Student: The target is a bacterial thiol-disulfide isomerase/thioredoxin.

Target sequence: MKIEYFKNDKCNVCKAMLPKIQTIAKNFDIDIEVIDIIENPSYPAQKLVFTVPTVIILDEEFEIKRFARNFSISEVINTIERYLEISKK

Starting nanobody sequence: QVQLQESGGGLVQAGGSLRLSCAASGYLVRDWYNGWYRQAPGKEREFVAAISDDGTLLYADSVKGRFTISRDNAKNTVYLQMNSLKPEDTAVYYCAAVRLIGTGLTAYWGQGTQVTVSS

A model of the two together, with the target as the first chain:
Amino acid sequence: MKIEYFKNDKCNVCKAMLPKIQTIAKNFDIDIEVIDIIENPSYPAQKLVFTVPTVIILDEEFEIKRFARNFSISEVINTIERYLEISKK
Amino acid sequence: QVQLQESGGGLVQAGGSLRLSCAASGYLVRDWYNGWYRQAPGKEREFVAAISDDGTLLYADSVKGRFTISRDNAKNTVYLQMNSLKPEDTAVYYCAAVRLIGTGLTAYWGQGTQVTVSS
């Protein structure tokens, strides 16, 4: 399982949320990748990521869920916990 | 009902220019992410250019400085001005409209317009 976190350098919400998402990744022993949508626009646009912050939760290459703009840390945690429960982890 | 109709494709010599149009209905182009993607035979569809819903312009590295995306809100149309065309720009070009609705992503695609750049 992997988290992709999409941000830009002018996004204050992104700066505030990043440490919280990193803590989630650490607590669940999940890889995290931080992606700047302005510096490397092709990959985010290929995945249709057009706003920040955006969080995508993946199992290998499969997208489990994404969160954009108005979401809470609790929603991210609940999604991870539910998926791990179903997958017997 | 969202509909997208591309036009302006064709055959052009290397170094030439084309302007693609995407006429939209069923939504206002100013309120959505609008983009251009392209697909060459045997390859994955790749990003070319976009206008995000906040007006930010994005370009793939391969087209920066040569392509310009724009929109005309009165005509509800998105454009791609393609200058200094190269044979590697040969592809079917698709316009896309994307909006986040609730927790879901909804994307709509046009039928595509062929661009062929000869050397």

Tutor: All structures here, and all effects on binding, are computed rather than measured.

Student: Numbering each chain sequentially, what does Y59F do? The binder's Tyr59, in CDR2, only grazes the target's Pro41.

Tutor: Predicted affinity stays about the same, so the starting design remains the parent, the one we build on. Phe59 is just as peripheral, which suggests that the tyrosine hydroxyl contributes little.

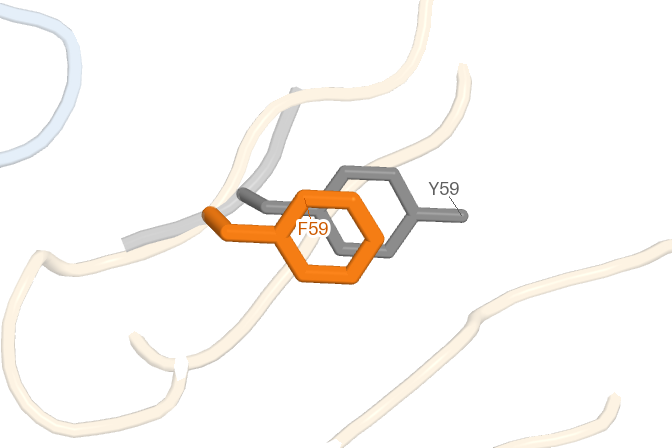
Y59F is shown with the old side chain gray and the new one orange; target residues, blue in close-ups, are too distant to appear here. Here and below, any dashes link polar atoms that lie close in one sampled model; the text goes by what most predictions agree on, which may be fewer bonds.

Student: What about L100Q? In CDR3, Leu100 rests against the target's Ala68.

Tutor: This change is expected to help, and the variant becomes the parent. Gln100 contacts target Arg66 as well as Ala68. Further along the binder's loop, Gly102 gains a backbone-to-backbone hydrogen bond with Ala68, and Thr103 settles against target Lys65 and Phe67. A polar residue may suit this spot better than leucine, letting CDR3 lie along the target's strand.

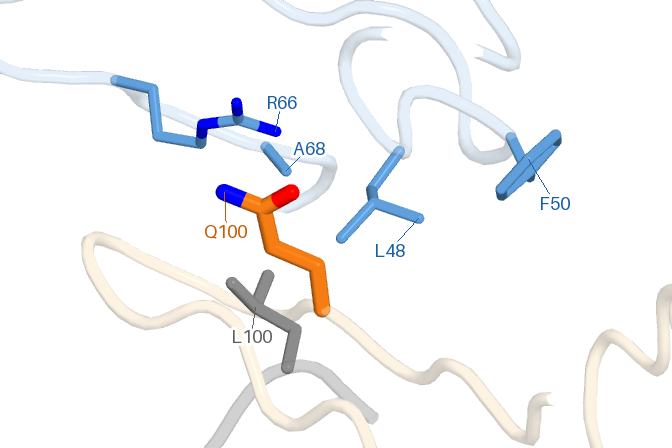
L100Q is shown with target Leu48, Phe50, Arg66 and Ala68.

Student: Next door, the binder's Ile101 brushes target Ala68, Arg69 and Asn70. How does I101D fare?

Tutor: It is predicted to make little difference, and Ile101 stays. Asp101 forms a hydrogen bond to Asn70, but the cost of drawing a charged group away from water may cancel that gain.

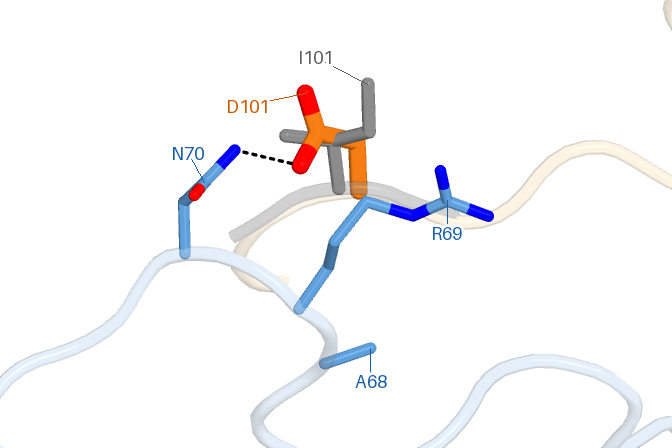
I101D appears beside target Ala68, Arg69 and Asn70.

Student: And A107W? Ala107, in CDR3, makes only slight contact with the target's Leu48.

Tutor: Predicted affinity decreases sharply, so the parent keeps alanine. The variant cannot be placed reliably on the target, leaving no new contacts to interpret. Perhaps an indole ring has no room near Leu48, which the binder's Leu105 and Trp109 already touch.

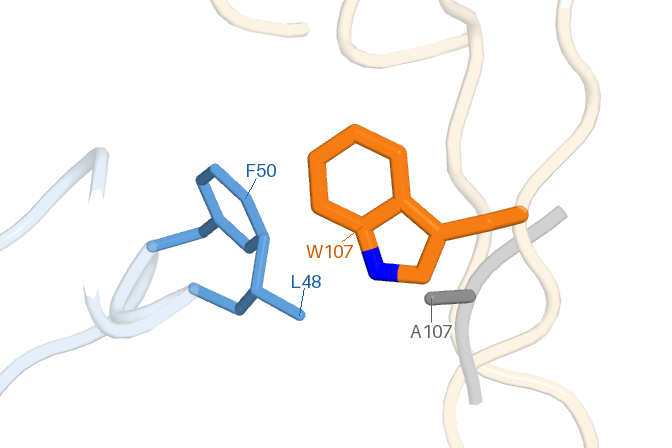
A107W is drawn with target Leu48 and Phe50.

Student: In CDR1, Tyr33 lies against the target's Phe50. What happens with Y33F?

Tutor: Modelled binding is essentially unchanged, and the parent stands. Phe33 keeps the contact with Phe50, so the hydroxyl seems dispensable in this setting.

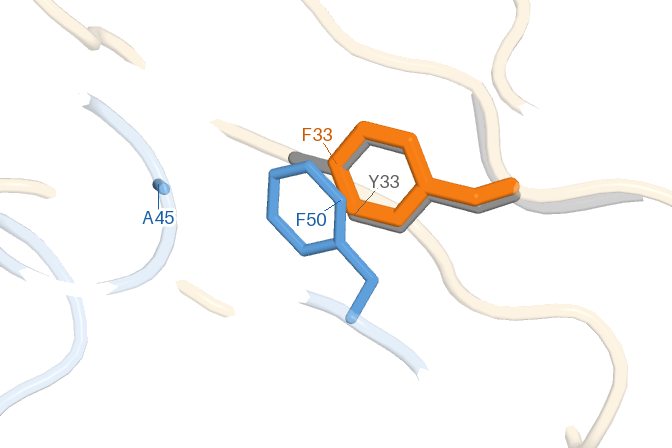
Y33F is shown near target Ala45 and Phe50.

Student: The binder's Thr103 sits against target Lys65 and Phe67. What does T103W do?

Tutor: It is expected to hurt, and threonine stays. Trp103 gives up those contacts and only skims target Arg66 and Glu75. The backbone hydrogen bond from binder Gly102 to target Ala68 also disappears. The large ring probably cannot sit where threonine does and shifts the loop off the strand.

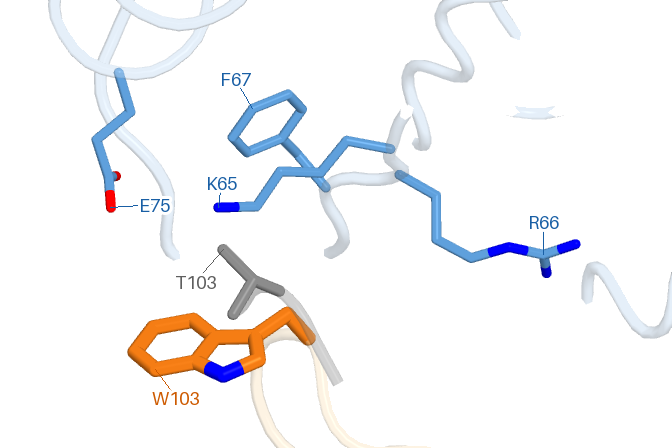
T103W appears with target Lys65, Arg66, Phe67 and Glu75.

Student: Val98, in CDR3, touches the target's Leu48 and Phe50. How about V98W?

Tutor: Predicted affinity decreases, so the change is set aside. Trp98 still touches both residues. Binder Phe47 gains contact with target Phe50, and binder Gly104 forms a backbone hydrogen bond with target Arg66. However, Phe47 loses target Pro41 and Ser42, and binder Leu58 loses Pro41 too. The extra bulk seems to tilt the nanobody, giving up more than it gains.

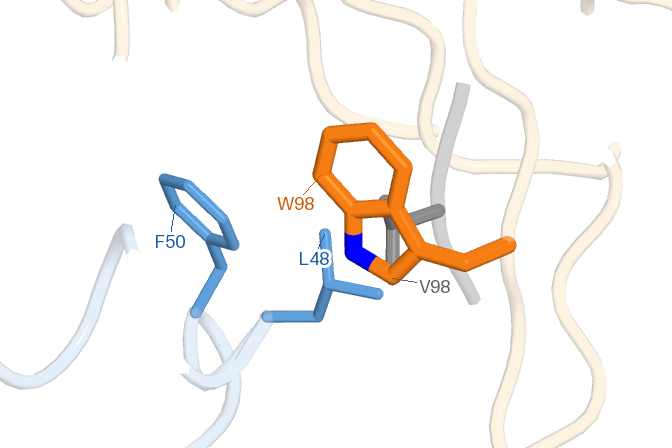
V98W is drawn beside target Leu48 and Phe50.

Student: Back at the binder's Tyr33, which leans on target Phe50, what is the result of Y33K?

Tutor: A large decrease in predicted affinity, and tyrosine stays. No dependable bound arrangement emerges, so the explanation is tentative: lysine may bring an unpartnered charge into the nonpolar surroundings of Phe50.

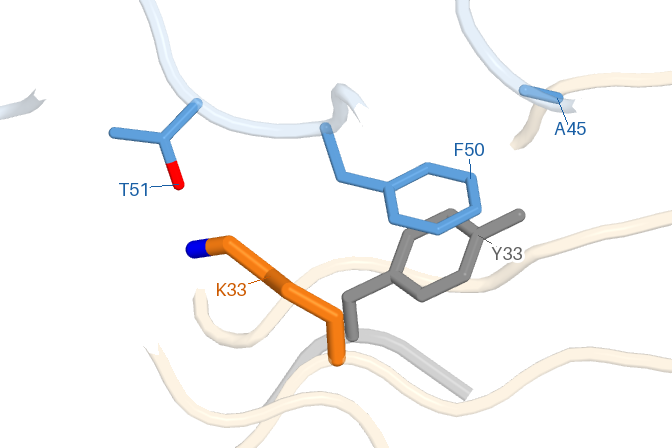
Y33K is shown with target Ala45, Phe50 and Thr51.

Student: The binder's Gly102 hydrogen-bonds through its backbone to target Ala68. What follows from G102L?

Tutor: The change is expected to hurt and is not kept. Leu102 reaches target Asn70, but the backbone bond is gone, and binder Thr103 loses target Lys65 and Phe67. Glycine allows backbone angles and close approaches that leucine disfavors, and the loop may need that freedom here.

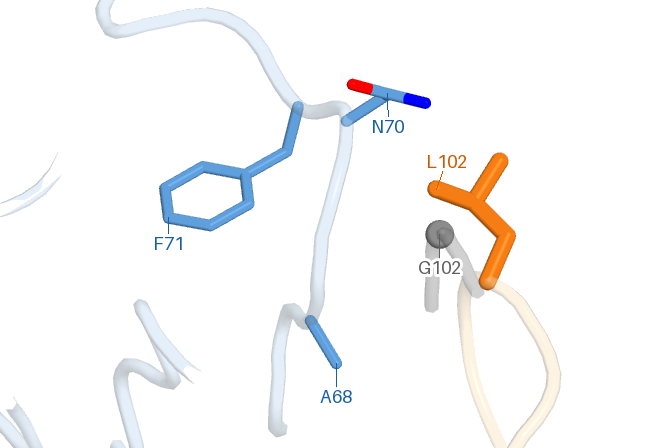
G102L appears near target Ala68, Asn70 and Phe71.

Student: What about Q100S, given that the binder's Gln100 contacts target Arg66 and Ala68?

Tutor: Predicted affinity holds roughly steady, and Gln100 remains in the parent. Ser100 makes only glancing contacts with target Leu48, Thr51 and Ala68. Since it does about as well, glutamine's advantage over leucine probably owes more to polarity or loop shape than to the Arg66 contact.

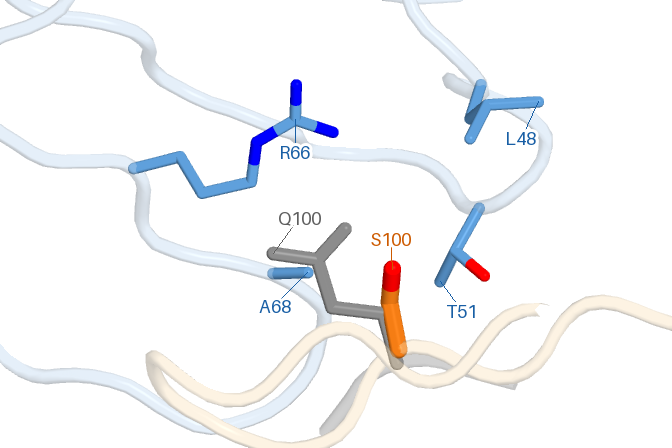
Q100S is drawn with target Leu48, Thr51, Arg66 and Ala68.

Student: Leu58, in CDR2, nestles against the target's Ile38 and Pro41. How does L58V compare?

Tutor: It is expected to hurt badly, so leucine stays. The modelled complex is too uncertain to describe. Valine is also hydrophobic, but it is shorter and branches closer to the backbone, so it may fail to reach this patch.

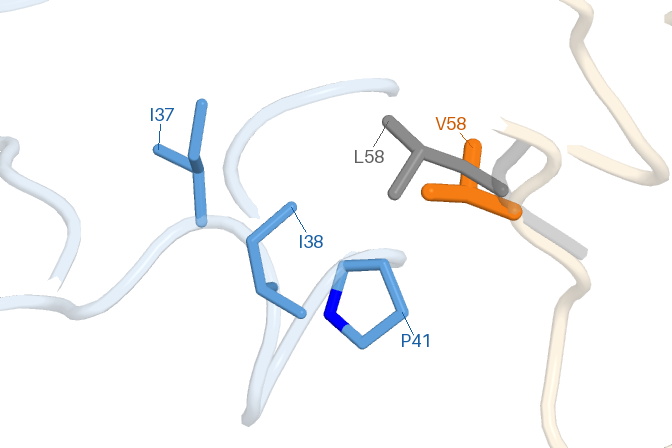
L58V is shown beside target Ile37, Ile38 and Pro41.

Student: Also in CDR2, Ser52 has no consistent contact with the target. What does S52L do?

Tutor: Predicted affinity increases, making S52L+L100Q the parent. Leu52 lies against target Phe50, plausibly covering aromatic surface that serine leaves exposed. That appears to outweigh losses in CDR3, where Gly102 no longer bonds to target Ala68 and Thr103 leaves target Lys65.

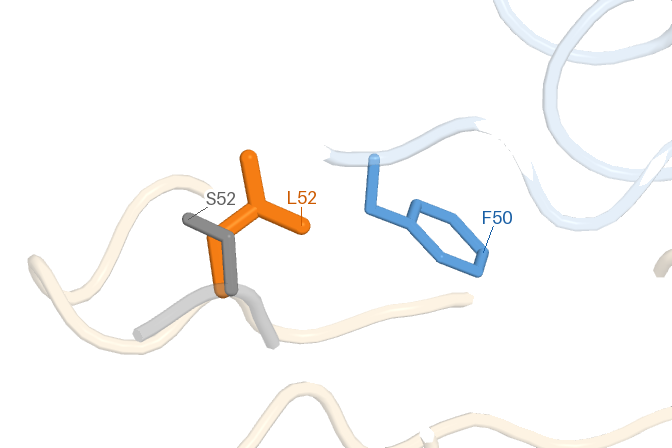
S52L appears with target Phe50.

Student: In this parent, Tyr33 touches target Phe50 and also hydrogen-bonds to target Thr51. What does Y33F do here?

Tutor: Little changes in predicted affinity, and the parent is retained. Phe33 rests against both residues without the hydrogen bond, so that bond seems to bring little net benefit.

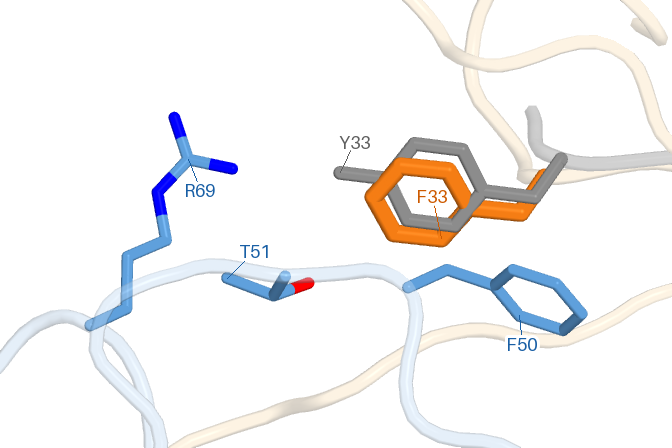
Y33F is drawn with target Phe50, Thr51 and Arg69.

Student: And Y33N, replacing that same tyrosine next to target Phe50 and Thr51?

Tutor: This one is expected to help, and Y33N+S52L+L100Q becomes the parent. Asn33 keeps contact with Phe50, though not the bond to Thr51. In the binder's CDR3, Val98 regains target Leu48, Gly102 recovers its backbone bond with target Ala68, and Thr103 returns to target Lys65. With binder Leu52 also against Phe50, a smaller neutral residue may ease crowding and let both patches engage together.

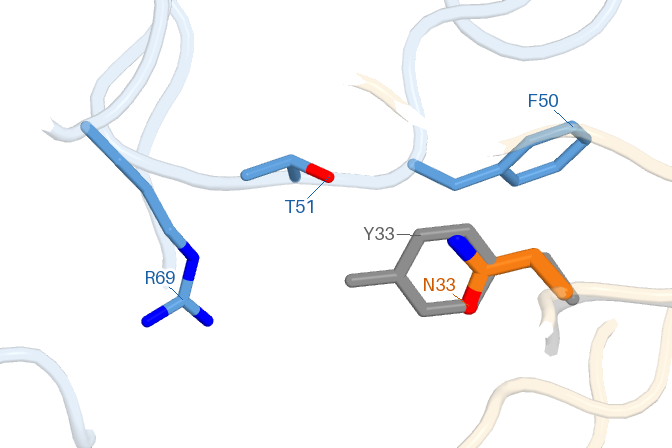
Y33N is shown near target Phe50, Thr51 and Arg69.

Student: With the binder's Val98 against target Leu48 and Phe50, how does V98Y fare?

Tutor: Predicted affinity decreases steeply, and valine stays. Tyr98 touches the same residues, so the contacts alone do not explain the drop. Taken with the tryptophan variant, it suggests that a large aromatic ring fits poorly here.

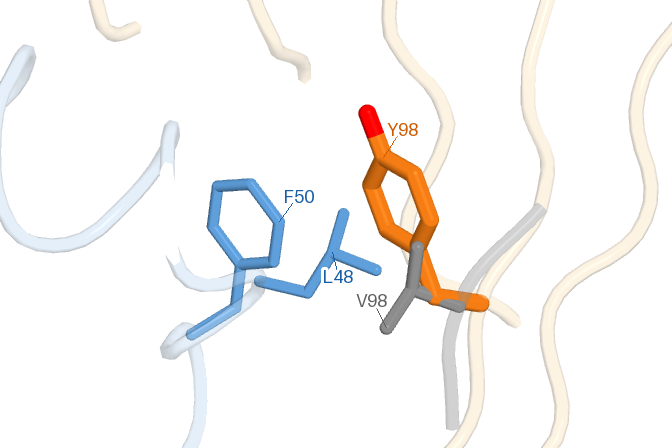
V98Y appears beside target Leu48 and Phe50.

Student: The binder's Tyr59 still just brushes target Pro41. What about Y59L?

Tutor: It is expected neither to help nor to hurt, so tyrosine remains. Leu59 has the same faint contact. As with phenylalanine, the likely reason is that this position lies at the margin of the interface.

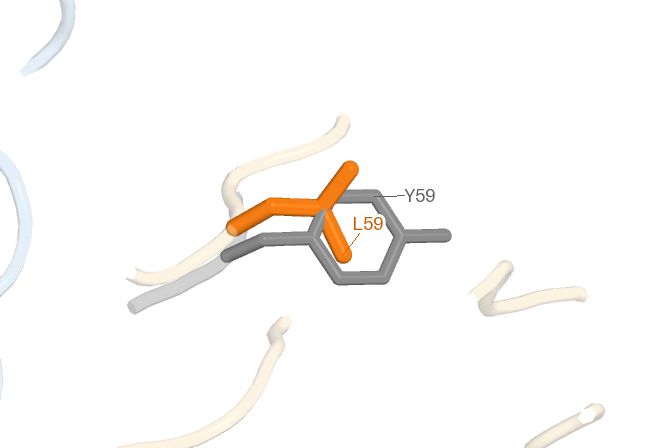
Y59L is shown with no target residue near enough to draw.

Student: Asn33 of the binder sits against target Phe50. What happens with N33G?

Tutor: Predicted affinity decreases, and the parent keeps asparagine. Gly33 hardly reaches Phe50, and binder Leu58 loses its own contact with that ring. Binder Tyr37 picks up Phe50, while binder Asp53 forms hydrogen bonds with the Phe50 backbone and target Thr51, but these apparently do not compensate. Some side chain at position 33 seems useful for organizing the packing around Phe50, and glycine may also loosen CDR1.

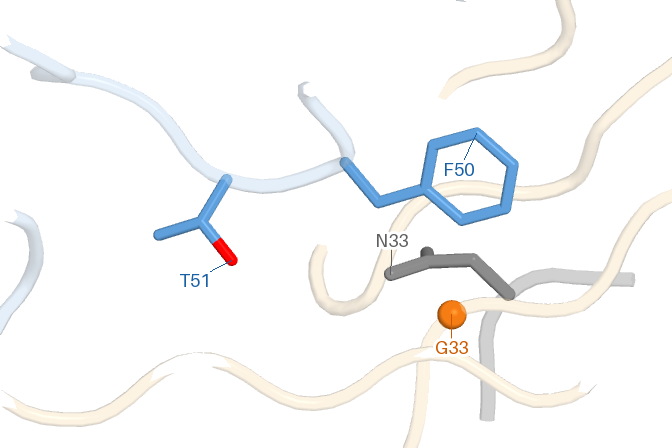
N33G is drawn with target Phe50 and Thr51.

Student: What does V98E do, where the binder's valine meets target Leu48 and Phe50?

Tutor: It is expected to hurt and is not carried forward. Glu98 only skims Leu48, Phe50 and target Thr51, although binder Leu105 gains contact with target Arg66. A carboxylate is probably a poor match for this hydrophobic patch, which seems to suit a compact nonpolar side chain.

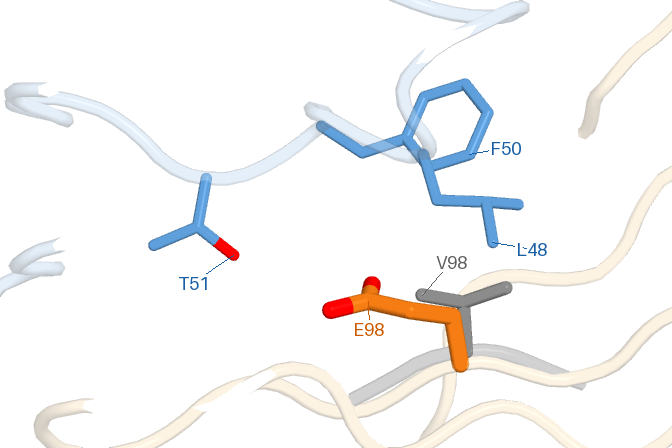
V98E appears with target Leu48, Phe50 and Thr51.

Student: Which variant ranks highest overall?

Tutor: Y33N+S52L+L100Q. Its predicted affinity is far higher than that of the starting design, and its interface is modelled with confidence.

Its sequence is: QVQLQESGGGLVQAGGSLRLSCAASGYLVRDWNNGWYRQAPGKEREFVAAILDDGTLLYADSVKGRFTISRDNAKNTVYLQMNSLKPEDTAVYYCAAVRQIGTGLTAYWGQGTQVTVSS

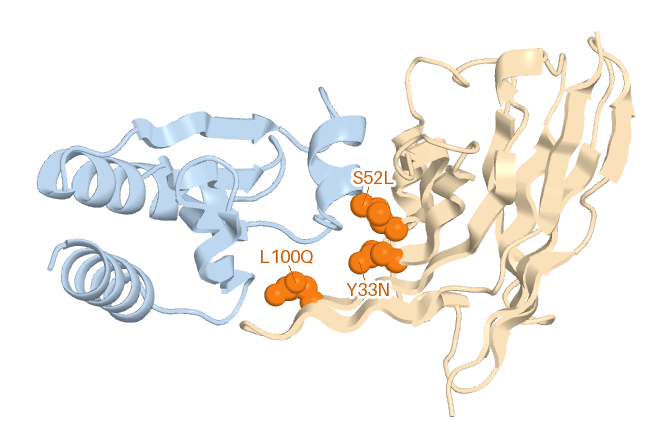
The whole complex is shown with the target pale blue, the binder pale orange and the side chains of Y33N+S52L+L100Q as orange spheres.

Student: So what does this target want from a binder?

Tutor: The predictions favor a close, largely nonpolar fit around its Phe50 and Leu48. The binder surrounds Phe50 with Asn33, Ala50, Leu52, Leu58 and Val98, and meets Leu48 with Tyr37, Val98, Leu105 and Trp109. Leucine is preferred to serine at binder position 52, and alongside it, a modest neutral side chain does best at 33. Position 98 favors compact valine, while 58 seems to need leucine's reach toward target Ile38 and Pro41.

The binder's framework contributes too, although no variant probes it. Tyr37 hydrogen-bonds to the backbone of target Ala45, Arg45 and Phe47 use their backbones to bond with target Gln46, and Phe47 covers target Pro41, Ser42 and Ala45.

Along the target's strand from Lys65 to Ala68, the predictions favor a CDR3 with polar glutamine or serine at 100, glycine at 102 for the backbone hydrogen bond, and a small residue such as threonine at 103. Binder positions 59 and 101 tolerate the changes tried. The things to avoid in the binder are bulk at 98, 102, 103 and 107, charges such as lysine at 33 or glutamate at 98, shortening Leu58, and removing the side chain at 33.